Biochemist: The surface this minibinder covers on a Pontibacillus GCN5 family acetyltransferase spans helical turns, strands and loops, mixing nonpolar patches with acidic residues.

The target sequence is: MIERLQNNLPDVAKEIIELQKRSYPIEARLLGVKKLPPMADTAEQIENTNEMFFGYREENRLLGVIGCEELREVNVLARLAVHPDYLQQGIASRLLEHLLEEVPLPLEVMTGRSNTPAIELYEKYGFHYEGDSVMTEEGIELVRLVKT

The starting binder is: SNAKNLTPEEKKEQKELLKEIKEIWKEIDKYEERYDELEKEDPEKADTFEILFDFAHSLRRVVEKNNLSPSALRFLRQYFRRFNRRLKFLFPK

Here is the predicted structure of the unmutated complex.
């Protein structure tokens, strides 16, 4: 069941943080790094951000989250996290479909090139690479995809 | 990622983007000056600051060491804006 999350509520923010703690280490491994910026998130930051969150719940368990942030004249897919035990069950697809129904285009996302599962998902839904990639000193090749 | 054969218009945009990015760095540097205050008051937020700042600083070095195209700089400007907002949140003033 997909719903808009009230991330300003402490219990909801904690659920988001607990899901991120389980999901982001897997992404970090795919990118070959120890830490990623979302791993530094706190419940307080989630409570106070203007980011729009949608969650996938089964039996009141939060199993996936997608976040969108308006930045100037574009919407940015700021996060997409799925519980690792529930991967490959279409949760990320459903979250992205829901986001695309709720926010206007253009929508852009930034990720590491080695995050193949995410990139394949974005391309399936009409995102395409735009602009040059950037290699970080940590060895992450950052790419930008846009749906217009 | 290295800019070759930029048109005059692209070279102008490159310069303008670098100026904007440098202004964002000045704001980020101001938050770094307050790091000791943050660490004393809230060590968890200081840990958050360190992770965000290290990543932003790594990208800053990439900008400084390379002749990046306008498309790469627009991409990085967005990253720096997001980091700046997140760092600002850590300081309630």
């Amino acid at each position: 069941m997909i719903e808009r999350l009230q991330n300003n509520l402490p219990d909801v923010a904690k659920e988001i943080i607990e899901l991120q703690k389980r999901s982001y280490p897997i992404e970090a491994r795919l990118l070959g790094v120890k830490k990623l910026p979302p791993m530094a998130d706190t419940a307080e930051q989630i409570e106070n951000t203007n980011e729009m969150f949608f969650g996938y719940r089964e039996e009141n368990r939060l199993l996936g989250v997608i976040g969108c942030e308006e930045l100037r004249e574009v919407n940015v897919l700021a996060r997409l996290a799925v519980h690792p035990d529930y991967l490959q069950q279409g949760i990320a697809s459903r979250l992205l479909e829901h986001l695309l129904e709720e926010v206007p285009l253009p929508l852009e996302v930034m990720t590491g090139r080695s995050n193949t599962p995410a990139i394949e998902l974005y391309e399936k839904y009409g995102f395409h690479y735009e602009g040059d990639s950037v290699m970080t000193e940590e060895g992450i090749e950052l790419v930008r995809l846009v749906k217009t | 990622s290295n800019a070759k054969n930029l048109t005059p218009e692209e070279k102008k945009e490159q310069k303008e983007l670098l100026k904007e990015i440098k202004e964002i760095w000045k704001e980020i540097d101001k938050y770094e000056e307050r790091y000791d205050e943050l660490e004393k008051e809230d060590p968890e937020k200081a840990d958050t600051f360190e992770i965000l700042f290290d990543f932003a600083h790594s990208l800053r070095r990439v900008v400084e060491k390379n002749n990046l195209s306008p498309s790469a700089l627009r991409f990085l400007r967005q990253y720096f804006r997001r980091f700046n907002r997140r760092l600002k949140f850590l300081f309630p003033k």

Structural biologist: The binder meets it mainly through its second and third helices. All structures and binding effects here are computed predictions, not measurements. Each design is compared with the template, the best binder so far.

Biochemist: Take F to Y at position 75, in the binder's third helix. The phenylalanine touches target M110, V134, L142, V143 and R144. Is that mutation favourable or unfavourable for binding?

Structural biologist: Unfavourable, by prediction. Tyrosine touches target V76 and M110 and hydrogen-bonds to the M110 backbone, but leaves its other neighbours. That bond probably fails to repay the lost packing.

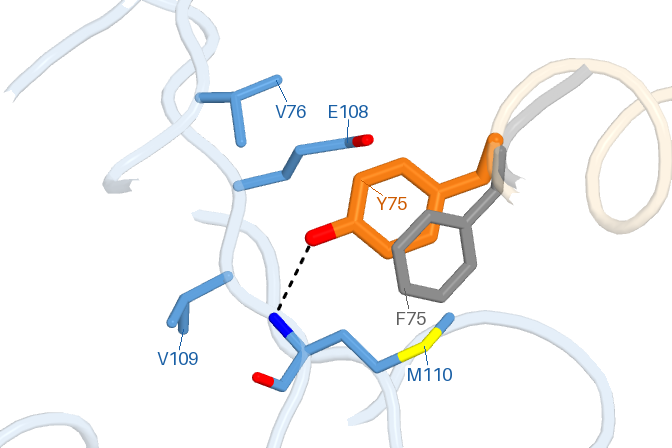
F to Y at position 75 near target V76 and M110, with the old side chain overlaid in gray, the new in orange and target residues in blue. Dashes in these pictures mark polar contacts in a single prediction; some don't hold up in repeat predictions, and the text doesn't count them.

Biochemist: In the second helix, binder T48 touches target A40 and hydrogen-bonds to its backbone. Would a design with T to L at position 48 outcompete the template?

Structural biologist: Yes, plausibly, and by a large predicted margin, so it becomes the template. Leucine gives up the hydrogen bond but stays against A40, while binder R86 gains contact with target P37. A larger nonpolar side chain may cover the alanine better.

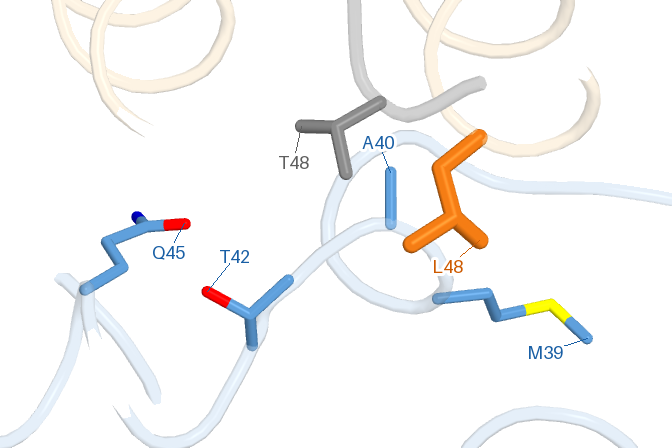
T to L at position 48, beside target M39, A40 and T42.

Biochemist: A turn along, binder I51 rests against target K35 and A40. Is the interaction likely to be reinforced by I to W at position 51?

Structural biologist: No, it is predicted to be left as is, so isoleucine stays. Tryptophan keeps target K35 and exchanges A40 for L36 and P37, apparently an even trade.

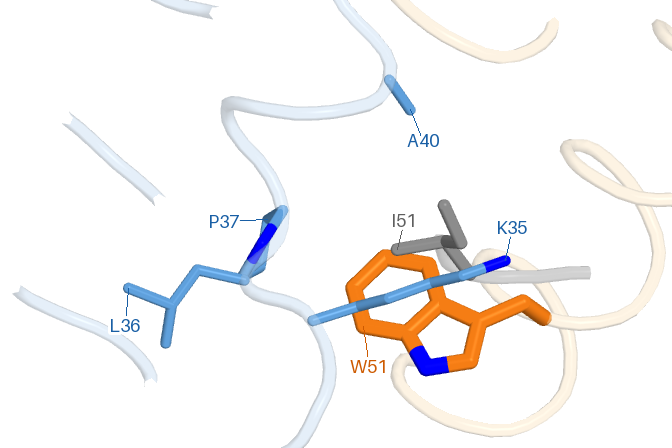
I to W at position 51, with target K35, L36, P37 and A40.

Biochemist: Binder F55, in the same helix, touches target P37. True or false: with F to W at position 55, the design binds less tightly than the template.

Structural biologist: False; it is predicted to bind more tightly, and the mutation is carried forward. Tryptophan reaches target V33, L36, P37, I140 and L142 and hydrogen-bonds to the K35 backbone. Its broader ring probably fills this nonpolar patch better, and offers an NH donor that phenylalanine lacks.

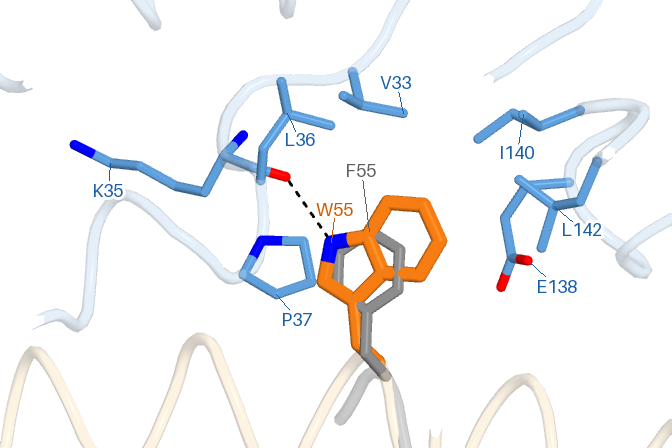
F to W at position 55, among target V33, K35, L36, P37, I140 and L142.

Biochemist: Binder F83 meets target P37 from the third helix. Would F to Y at position 83 hurt the binder's grip?

Structural biologist: Yes, it is expected to weaken binding. The ring still meets P37, but binder S69 and S71 lose hydrogen bonds to target D132, although other contacts form. Accommodating the hydroxyl may shift the binder; the local contact alone doesn't explain it.

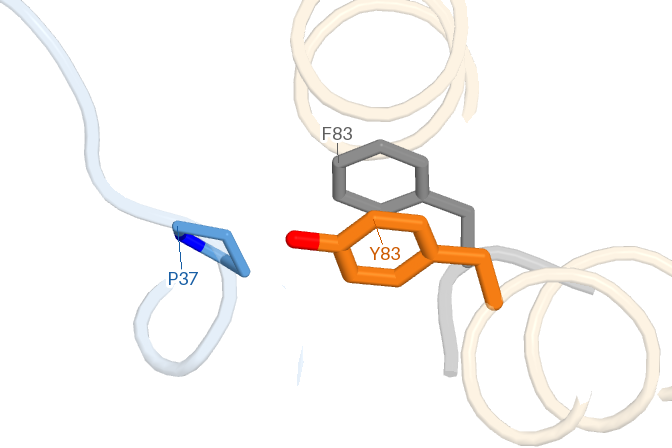
F to Y at position 83, beside target P37.

Biochemist: Binder F75 still lies against target M110, V134 and L142 through R144. Would F to L at position 75 help or hurt the interaction?

Structural biologist: Help, the prediction says, and leucine joins the template. It keeps only target L142, V143 and R144, while binder L59 gains target T136 and binder S71 gains target G131. A smaller side chain may let the helices settle more comfortably.

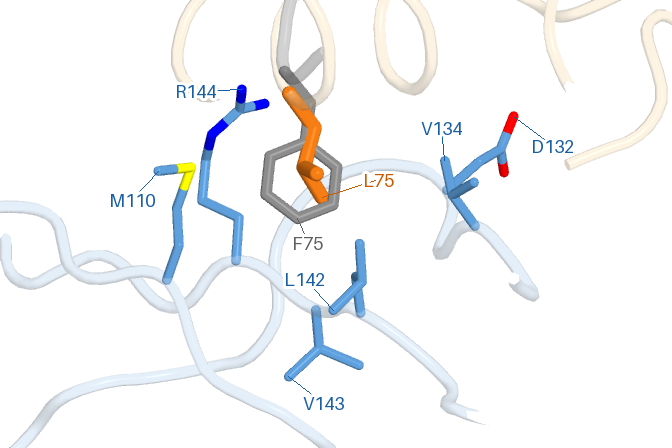
F to L at position 75, with target M110, V134 and L142 through R144.

Biochemist: Late in the third helix, binder F89 contacts target E44, Q45 and N48. Is F to Q at position 89 favourable or unfavourable?

Structural biologist: Neither; it looks neutral in the prediction, so phenylalanine remains. Glutamine retains only Q45, suggesting that the ring's other contacts on this polar patch add little.

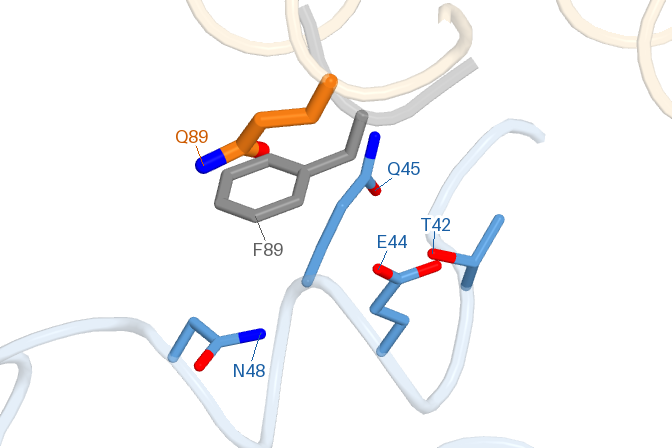
F to Q at position 89, near target E44, Q45 and N48.

Biochemist: A turn earlier, binder R85 forms a salt bridge with target E69. Would a design with R to K at position 85 outcompete the template?

Structural biologist: Plausibly not; they are modelled as evenly matched, and arginine stays. Lysine makes the same bridge, so either positive side chain seems to serve.

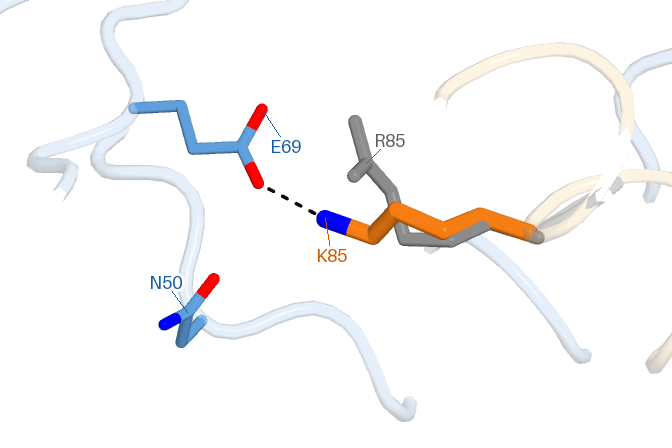
R to K at position 85, with target N50 and E69.

Biochemist: Binder L59, in the second helix, sits against target T136 and L142. Is L to K at position 59 likely to reinforce the interaction?

Structural biologist: No, it is predicted to undermine it. Lysine keeps T136 and forms a salt bridge with target E138, but loses L142, and binder I51, V62 and L75 also shed contacts. The charge pair probably cannot replace the nonpolar packing.

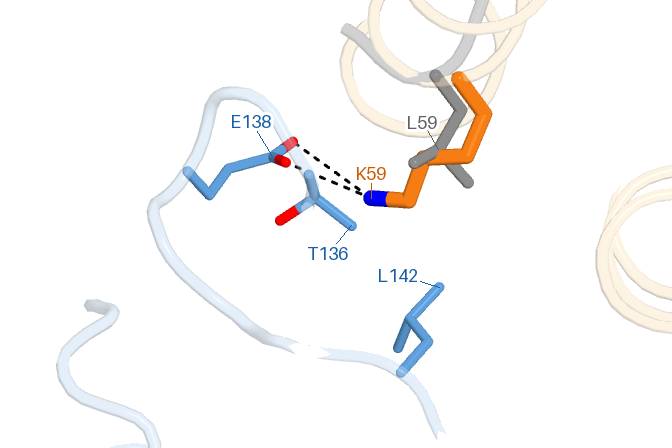
L to K at position 59, near target T136, E138 and L142.

Biochemist: Binder L68, in the loop between those helices, has no lasting contact with the target. True or false: L to P at position 68 loosens binding.

Structural biologist: False; computed binding is roughly equal, and the template stands. Proline also stays clear of the target. Contacts elsewhere come and go, but the loop seems to tolerate its rigidity.

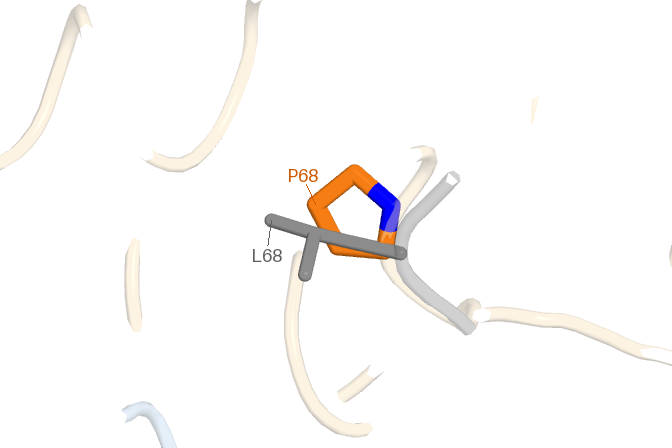
L to P at position 68, with no target residue near enough to show.

Biochemist: Binder L48 covers target A40. Would L to M at position 48 hurt the grip?

Structural biologist: No, binding is expected to hold steady, and leucine is retained. Methionine touches target T42 as well as A40. Both side chains are sizeable and nonpolar, which may be what matters here.

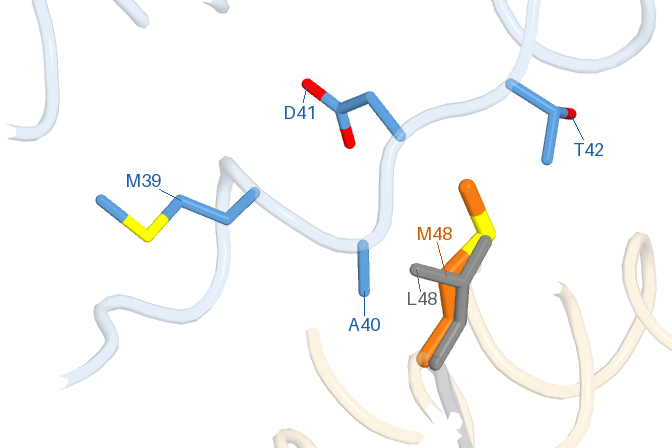
L to M at position 48, beside target A40 and T42.

Biochemist: Early in the third helix, binder A72 just grazes target D132, S133 and V134. Would A to S at position 72 help or hurt?

Structural biologist: Hurt, as modelled. Serine only brushes target R144. Despite some gains elsewhere, binder L59 loses target T136 and L142, and binder S69 loses its hydrogen bond to target D132. Even an added hydroxyl may disturb how the binder sits.

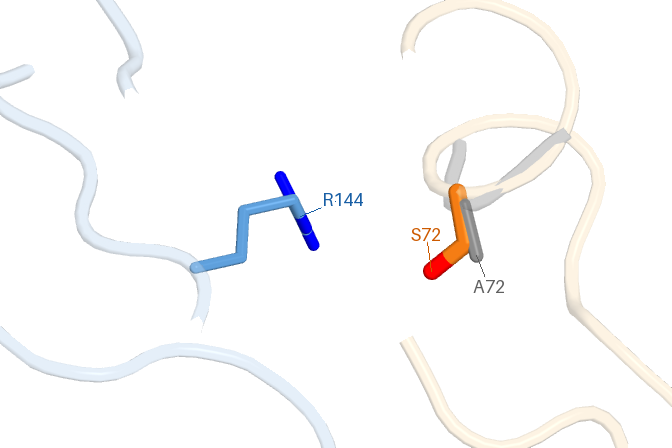
A to S at position 72, old and new overlaid near target R144.

Biochemist: Binder L75 touches target L142, V143 and R144. Is L to M at position 75 favourable or unfavourable?

Structural biologist: Neither; the predicted effect is neutral, so leucine stays. Methionine adds target M110, S133 and V134, but binder L59 and S71 each lose a contact. Its flexible chain seems an equally acceptable fit.

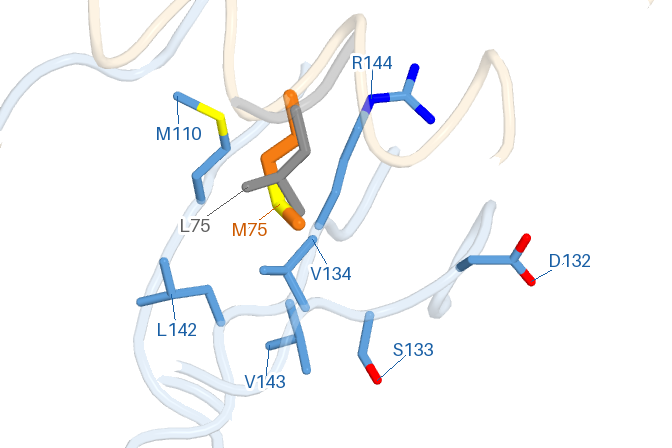
L to M at position 75, among target M110, S133, V134 and L142 through R144.

Biochemist: Next door, binder L76 leans on target V134. Would a design with L to V at position 76 outcompete the template?

Structural biologist: Plausibly not; the predictions put them level, leaving the template unchanged. Valine still reaches V134, so a shorter nonpolar side chain apparently suffices.

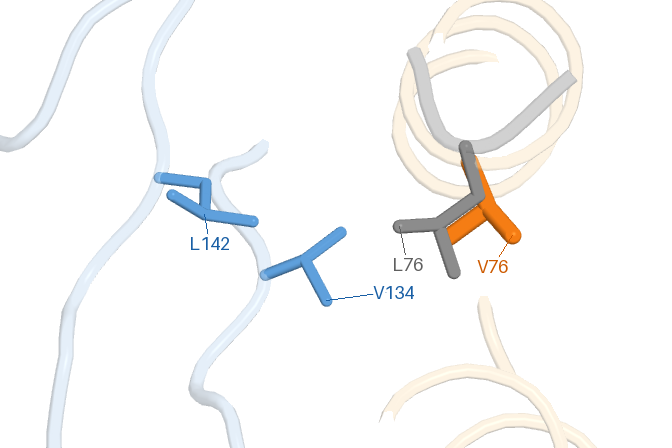
L to V at position 76, with target V134 and L142.

Biochemist: Consider L to W at position 75, where leucine meets target L142 through R144. Is the interaction likely to be reinforced?

Structural biologist: No, likely undermined, according to the prediction. Tryptophan contacts target M110, V134, L142 and R144, but binder L59 comes away from target T136 and L142, and binder S71 from target G131. A bulky, rigid ring may prop the interface apart, which also fits the phenylalanine and tyrosine results.

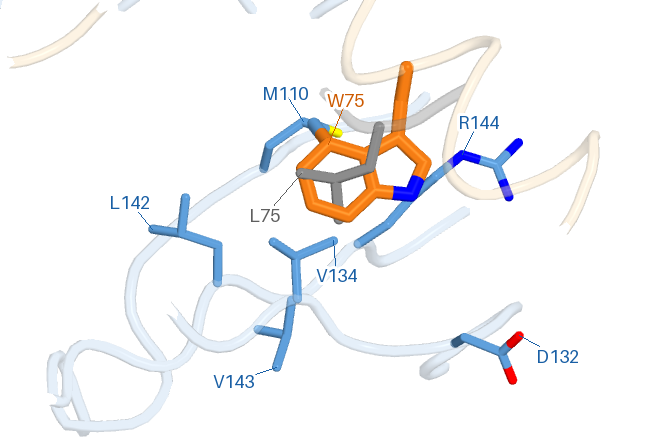
L to W at position 75, near target M110, V134, L142 and R144.

Biochemist: Which design comes out best overall?

Structural biologist: The one combining T to L at position 48, F to W at position 55 and F to L at position 75. Its predicted binding is far better than the starting binder's, and its interface is modelled with confidence.

Its sequence is: SNAKNLTPEEKKEQKELLKEIKEIWKEIDKYEERYDELEKEDPEKADLFEILFDWAHSLRRVVEKNNLSPSALRLLRQYFRRFNRRLKFLFPK

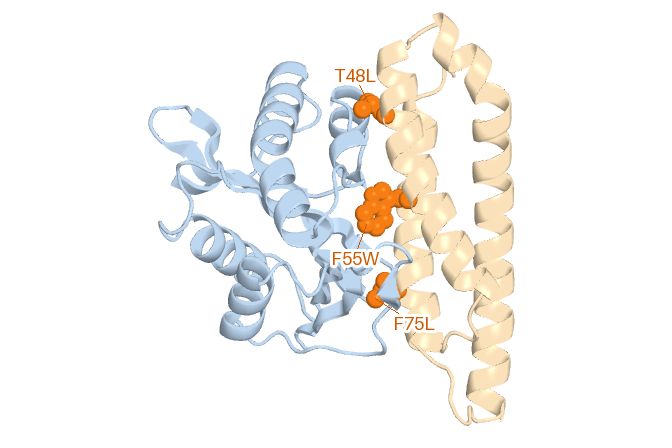
The whole final complex, with the target pale blue, the binder pale orange and the side chains that differ from the start as orange spheres.

Biochemist: So what does this target want from a binder?

Structural biologist: The predictions favour well-fitted nonpolar side chains: leucine or methionine at binder position 48 over target A40, tryptophan at 55 beside target P37 and the K35 backbone, and leucine or methionine at 75 against target L142 through R144. They also favour keeping binder L59, A72 and F83. Around these, basic binder residues pair with target D41, E44, E69 and E137. Binder positions 51, 68, 76, 85 and 89 tolerate the substitutions tried, without gain. The predictions argue against aromatic rings at 75, lysine at 59 and added hydroxyls at 72 or 83, even when a new hydrogen bond or salt bridge comes with them.